Minibinder variants against thioredoxin O1

The target is a mitochondrial-like thioredoxin O1 from the Pentapetalae plants, one of a family of small proteins that reduce disulfide bonds. The site is a largely helical surface that mixes aliphatic and aromatic side chains with polar and basic ones.

Target sequence: MTDCFTELPTTGSAENVALWSWLITGPSNIVSIESEEQFNTSLRKVQDESLPAIFYFTAVWCGPCRLLSPVIGQLSEKYPHVTTYKVDIDKEGLGNALSKLNIHSVPTLHFFQNGKKTSEVIGADVQRLKDTMEELYK

Starting minibinder, 86 residues: MRINIVFENDEKYMVLVEEDGVHVLLLMEFNEGVAYAPVDRSVSRERVYRIARRALRRLGYRVLGMYEEPIDDEYYKAYRVNIRRQ

All structures and binding outcomes here are computed from modeled interfaces, not measured. Each step mutates the incumbent, the best design so far, and is compared with it. Mutated residues always belong to the binder. The starting design cannot be placed reliably on the target, so it has no contacts to describe.

Step 1, Ile71→Leu in a loop, leaves predicted affinity about the same. The two side chains are equally large and differ only in where they branch. Neither version settles into a dependable position on the target, and the start remains the incumbent.

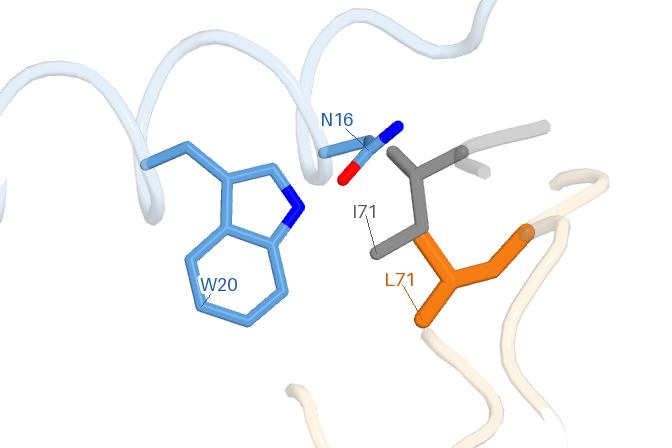
Ile71→Leu is shown with target Asn16 and Trp20, with the old side chain in gray, the new one in orange and target residues in blue. Dashes in these pictures mark polar contacts in a single prediction; the discussion ignores those that don't recur across predictions.

Step 2, Met14→Ala + Val24→Ala, is predicted to weaken binding and is dropped. Trimming hydrophobic side chains on strands 2 and 3 may cost packing within the binder or against the target, but there are no trustworthy contacts to show which, or to separate the two mutations.

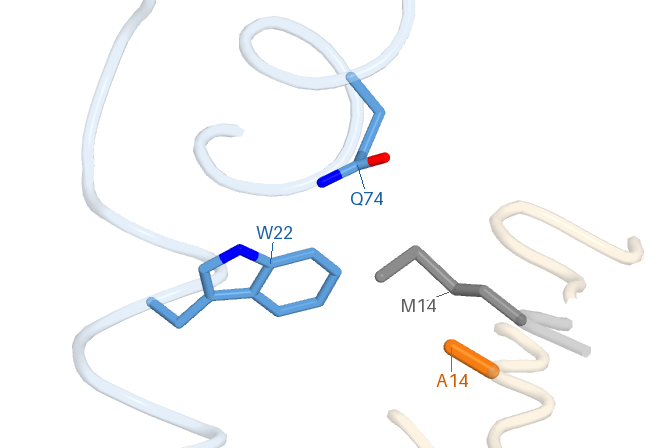
Met14→Ala is shown with target Trp22 and Gln74.

In step 3, Leu25→Gln on strand 3, predicted affinity falls. A polar amide may be a poor substitute for a nonpolar side chain here, although the binding geometry is uncertain both before and after. Leu25 stays.

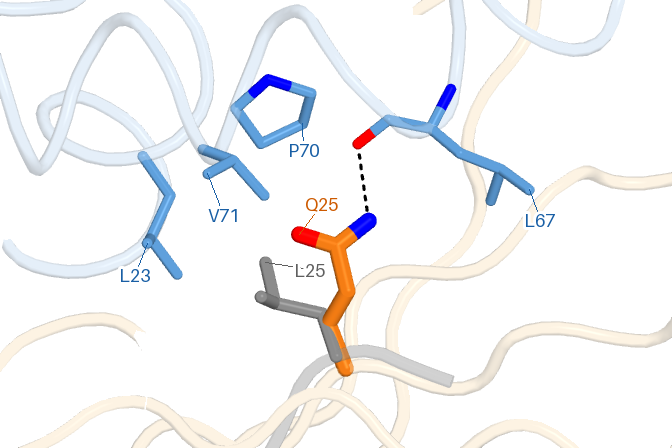
Leu25→Gln is shown with target Leu23, Leu67, Pro70 and Val71.

Step 4 makes Phe7→Thr on strand 1, with no appreciable change in predicted binding. Exchanging the aromatic ring for a small residue well suited to strands leaves the complex as poorly defined as before, and Phe7 is retained.

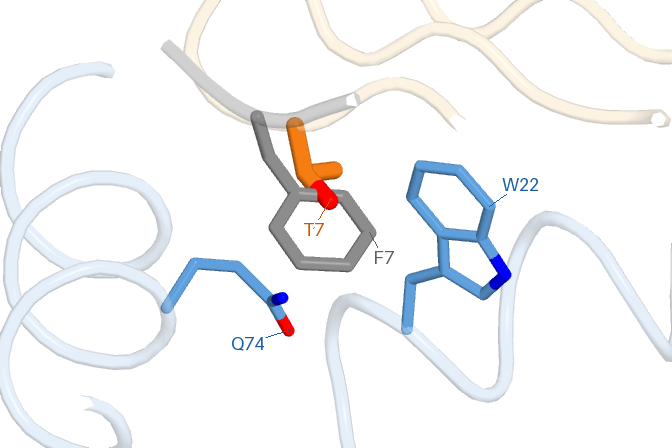
Phe7→Thr is shown with target Trp22 and Gln74.

Step 5, Glu29→Pro + Tyr36→Trp, is expected to bind about as well as the incumbent. Strand 3 loses a negative charge and a backbone hydrogen-bond donor, while strand 4 gains a larger ring. No clear binding arrangement emerges, and neither mutation is kept.

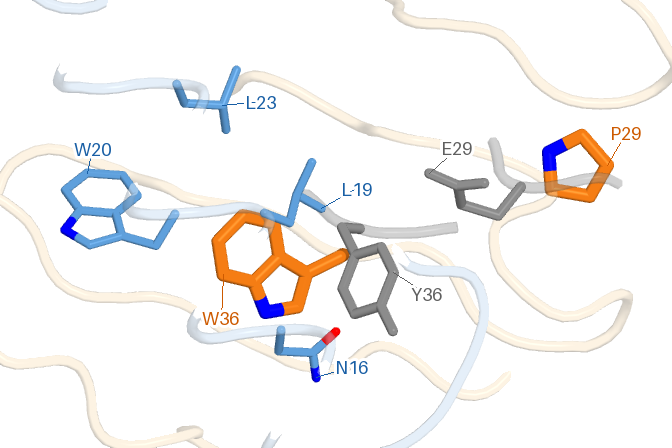
Glu29→Pro + Tyr36→Trp is shown with target Asn16, Leu19, Trp20 and Leu23.

Step 6, Glu29→Asn + Tyr36→Phe, is predicted to stabilize the complex. The binder now takes a defined position, with Asn29 against target Thr10 and Phe36 against target Asn16, Leu19 and Trp20. A ring without tyrosine's hydroxyl or tryptophan's bulk plausibly suits this mostly nonpolar patch. Equally, asparagine may remove the charge without disturbing the strand as proline can, so neither mutation can be credited alone. Both pass into the new incumbent.

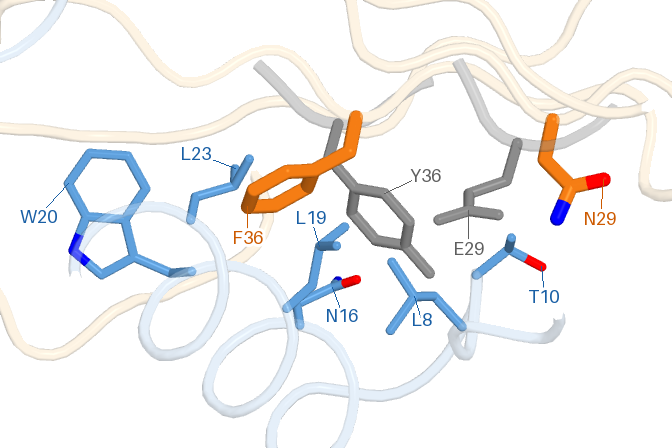
Glu29→Asn + Tyr36→Phe is shown with target Thr10, Asn16, Leu19 and Trp20.

With step 7, Val6→Tyr on strand 1, the design is predicted to bind more weakly. Val6 nestles against target Val71, Gln74 and Leu75, whereas the tyrosine variant has no reliable placement. The space against this helix probably fits a compact side chain better than a long aromatic one. Val6 stays.

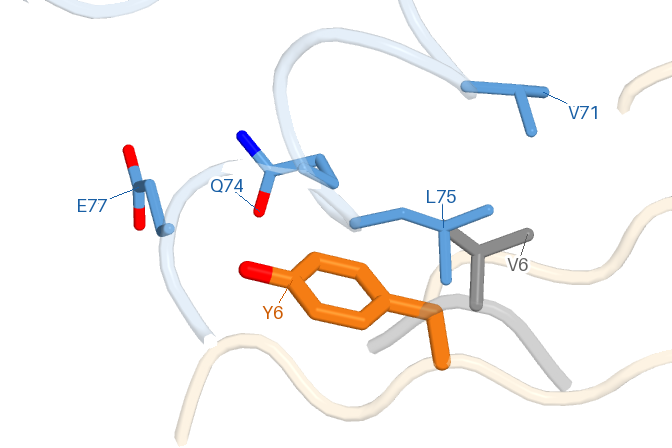
Val6→Tyr, overlaid on the earlier design's pose, is shown with target Val71, Gln74, Leu75 and Glu77.

Step 8, Pro38→Ala + Arg80→Trp, is predicted to destabilize the complex and is set aside. In the incumbent, Pro38 on strand 4 rests against target Trp20, while Arg80 on strand 6 makes no consistent target contact. The variant's position is unresolved. Proline rings pack well against aromatics, so losing that contact is a plausible cause, but the bulky new tryptophan or the lost charge could also be responsible.

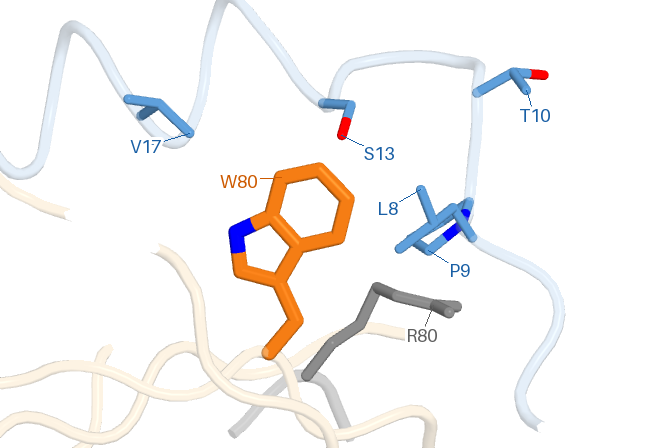
Arg80→Trp is shown with target Leu8, Pro9, Thr10, Ser13 and Val17.

Step 9 makes Tyr75→Trp in a loop, and predicted affinity holds roughly level. Tyr75 touches target Val60, Trp61 and Arg66, while the tryptophan keeps only Arg66. Binder Asn29 also loses contact with target Thr10. These contacts may contribute little, or the larger ring against arginine may offset their loss. The incumbent is unchanged.

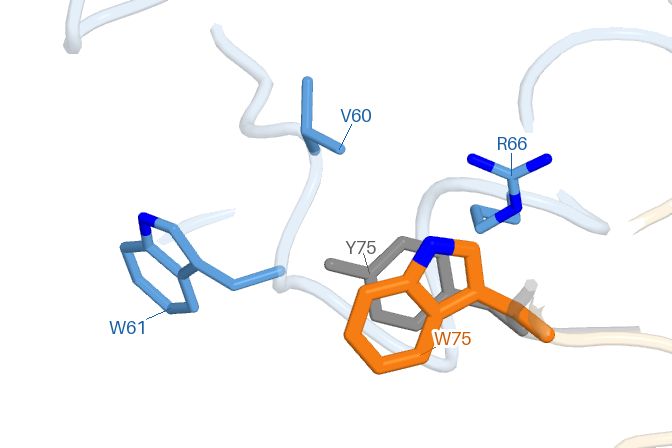
Tyr75→Trp is shown with target Val60, Trp61 and Arg66.

The step 10 variant, Asn4→Lys on strand 1, is expected to be a weaker binder. Asn4 lies against target Val126, and with lysine the binder no longer sits in a clear position. A long, positive side chain may be unwelcome near target Arg128 and Lys130. The mutation is discarded.

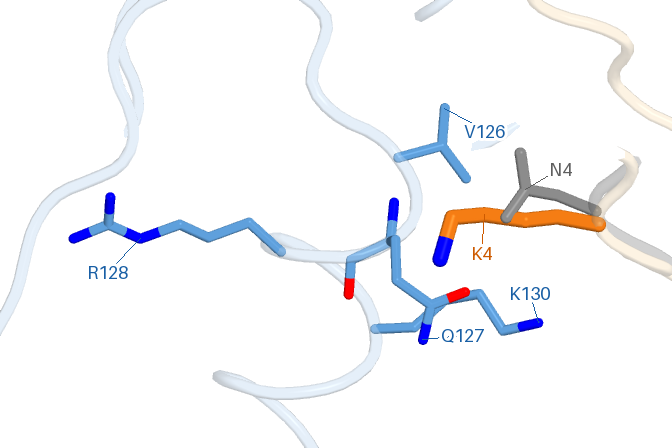
Asn4→Lys, overlaid on the earlier design's pose, is shown with target Val126, Gln127, Arg128 and Lys130.

In step 11, Arg2→Met + Asp73→Leu, predicted affinity falls. Arg2 on strand 1 forms a salt bridge with target Asp125, and the loop residue Asp73 both touches and hydrogen-bonds to target Trp20. The nonpolar replacements can supply neither polar interaction, and the modeled complex becomes uncertain. Either loss could explain the result, and both original residues stay.

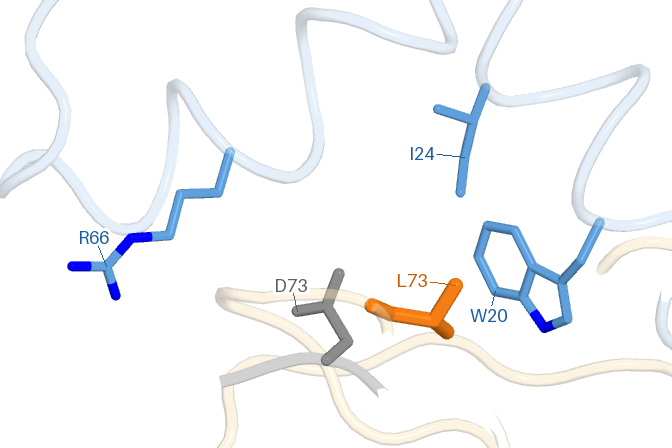
Asp73→Leu is shown with target Trp20, Ile24 and Arg66.

Step 12, Leu27→Asp on strand 3, is predicted to weaken binding. Leu27 meets target Leu19 and Leu23, while the aspartate variant finds no dependable fit. The likely reason is that a carboxylate gives up hydrophobic packing and is costly to bury against two leucines. Leu27 is retained.

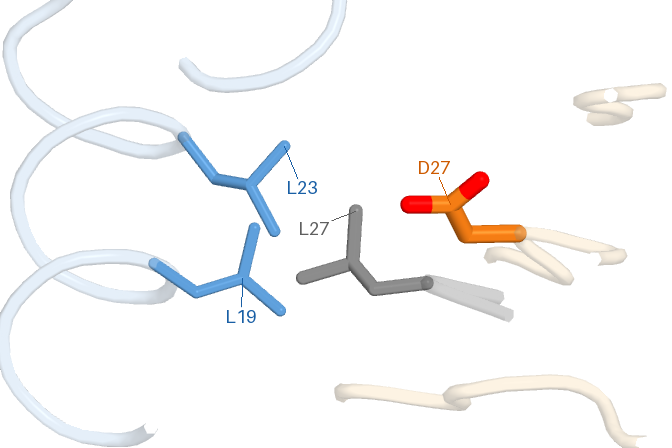
Leu27→Asp is shown with target Leu19 and Leu23.

With step 13, Tyr13→Ala on strand 2, the design is predicted to bind more tightly and becomes the incumbent. Neither residue contacts the target consistently. Elsewhere, binder Leu27 loses its contact with target Leu23, and binder Asn29 and Glu32 lose theirs with target Thr10. The contacts do not explain the gain.

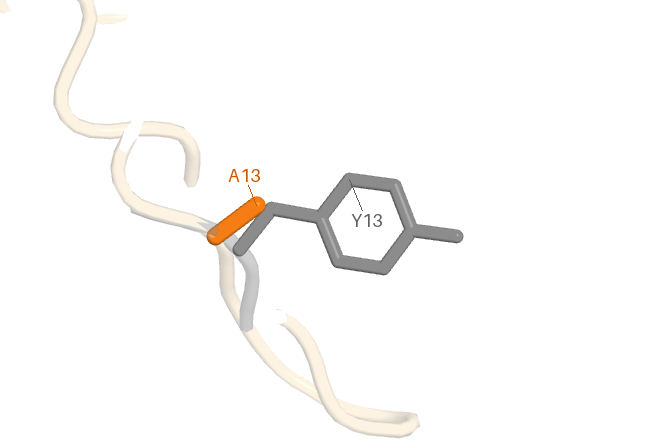
Tyr13→Ala is shown with no target residue near enough to draw.

Step 14, Leu16→Trp on strand 2, is predicted to strengthen binding. Leucine reaches target Val71 and Val126, and tryptophan keeps both while adding Leu67 and Leu68. The broad indole appears to cover a hydrophobic patch that leucine only partly fills. Other packing shifts too: binder Leu27 regains target Leu23, and binder Leu25 gives up target Leu67. Trp16 is carried forward.

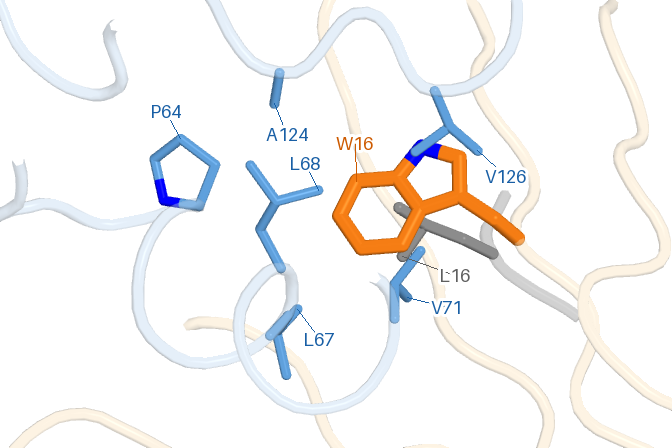
Leu16→Trp is shown with target Pro64, Leu67, Leu68, Val71, Ala124 and Val126.

In step 15, Asn4→Thr + Pro70→Asn, predicted affinity rises. In the incumbent, Asn4 contacts target Val126, Gln127 and Lys130 and hydrogen-bonds to Lys130. Thr4 keeps Val126 and Gln127 and bonds to Gln127 instead. In the loop, Pro70 has no lasting target contact, while Asn70 just grazes target Ser13 and Val17. The hydrogen bond from binder Asp73 to target Trp20 also returns. Short, neutral threonine may suit strand 1 better than asparagine or lysine, or removing proline may let the loop adjust. The effects are not separated, and both mutations are kept.

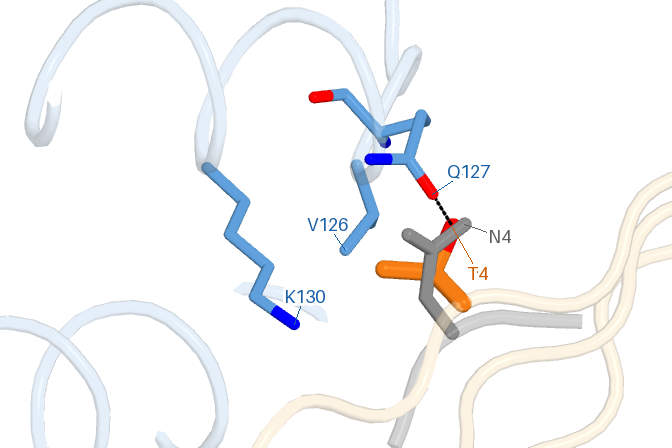
Asn4→Thr is shown with target Val126, Gln127 and Lys130.

Step 16, Phe7→Tyr on strand 1, makes little difference to predicted binding. Either ring lies against target Gln74, and the variant adds a contact between binder Met14 and target Trp22. The hydroxyl seems to be tolerated without offering an advantage, so Phe7 stays.

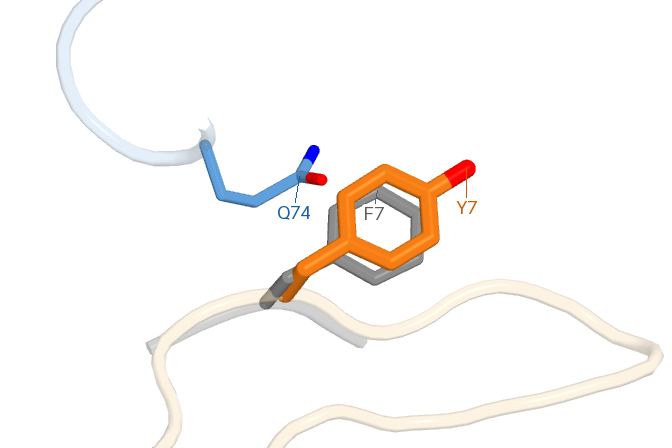
Phe7→Tyr is shown with target Gln74.

The best design overall is the incumbent from step 15, which carries Asn4→Thr + Tyr13→Ala + Leu16→Trp + Glu29→Asn + Tyr36→Phe + Pro70→Asn. It is predicted to bind far more tightly than the start, and its modeled interface is well defined.

Final sequence: MRITIVFENDEKAMVWVEEDGVHVLLLMNFNEGVAFAPVDRSVSRERVYRIARRALRRLGYRVLGMYEENIDDEYYKAYRVNIRRQ

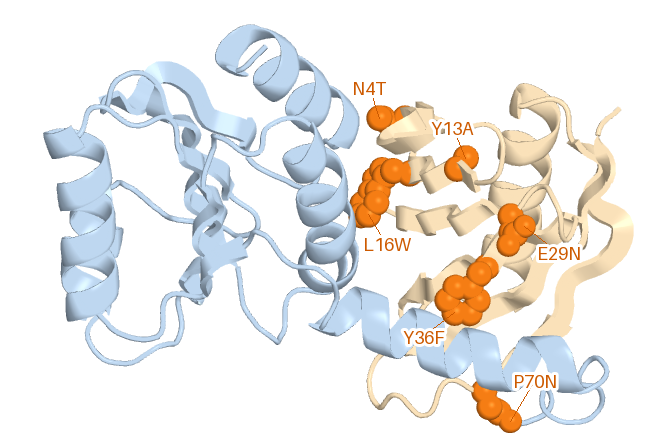
The whole final complex is shown with the target in pale blue, the binder in pale orange and the side chains that differ from the start as orange spheres.

Against this target, the predictions favor a hydrophobic sheet face laid across the helices, with side chains sized to each patch. Binder position 16 does better with tryptophan than leucine against target Leu67, Leu68, Val71 and Val126. Position 6 favors compact valine against target Val71, Gln74 and Leu75, a helix that binder Phe7 and Met14 also touch. Position 27 favors nonpolar leucine against target Leu19 and Leu23. Binder Phe36, favored together with Asn29, covers target Asn16 and Leu19, while binder Pro38, Ile71, Asp73 and Tyr76 surround target Trp20.

Hydrogen bonds complete the modeled interface: binder Thr4 to target Gln127, binder Asp73 to target Trp20, the backbone of binder Ile5 to target Lys130, and binder Tyr76 to the backbone of target Gly63. Alanine is favored over tyrosine at binder position 13, for no evident reason at the interface. The predictions argue against tyrosine's bulk at binder position 6, lysine's charge and length at 4, glutamine at 25 and aspartate at 27. On evidence from pairs only, they also disfavor Met14→Ala + Val24→Ala, Pro38→Ala + Arg80→Trp and Arg2→Met + Asp73→Leu.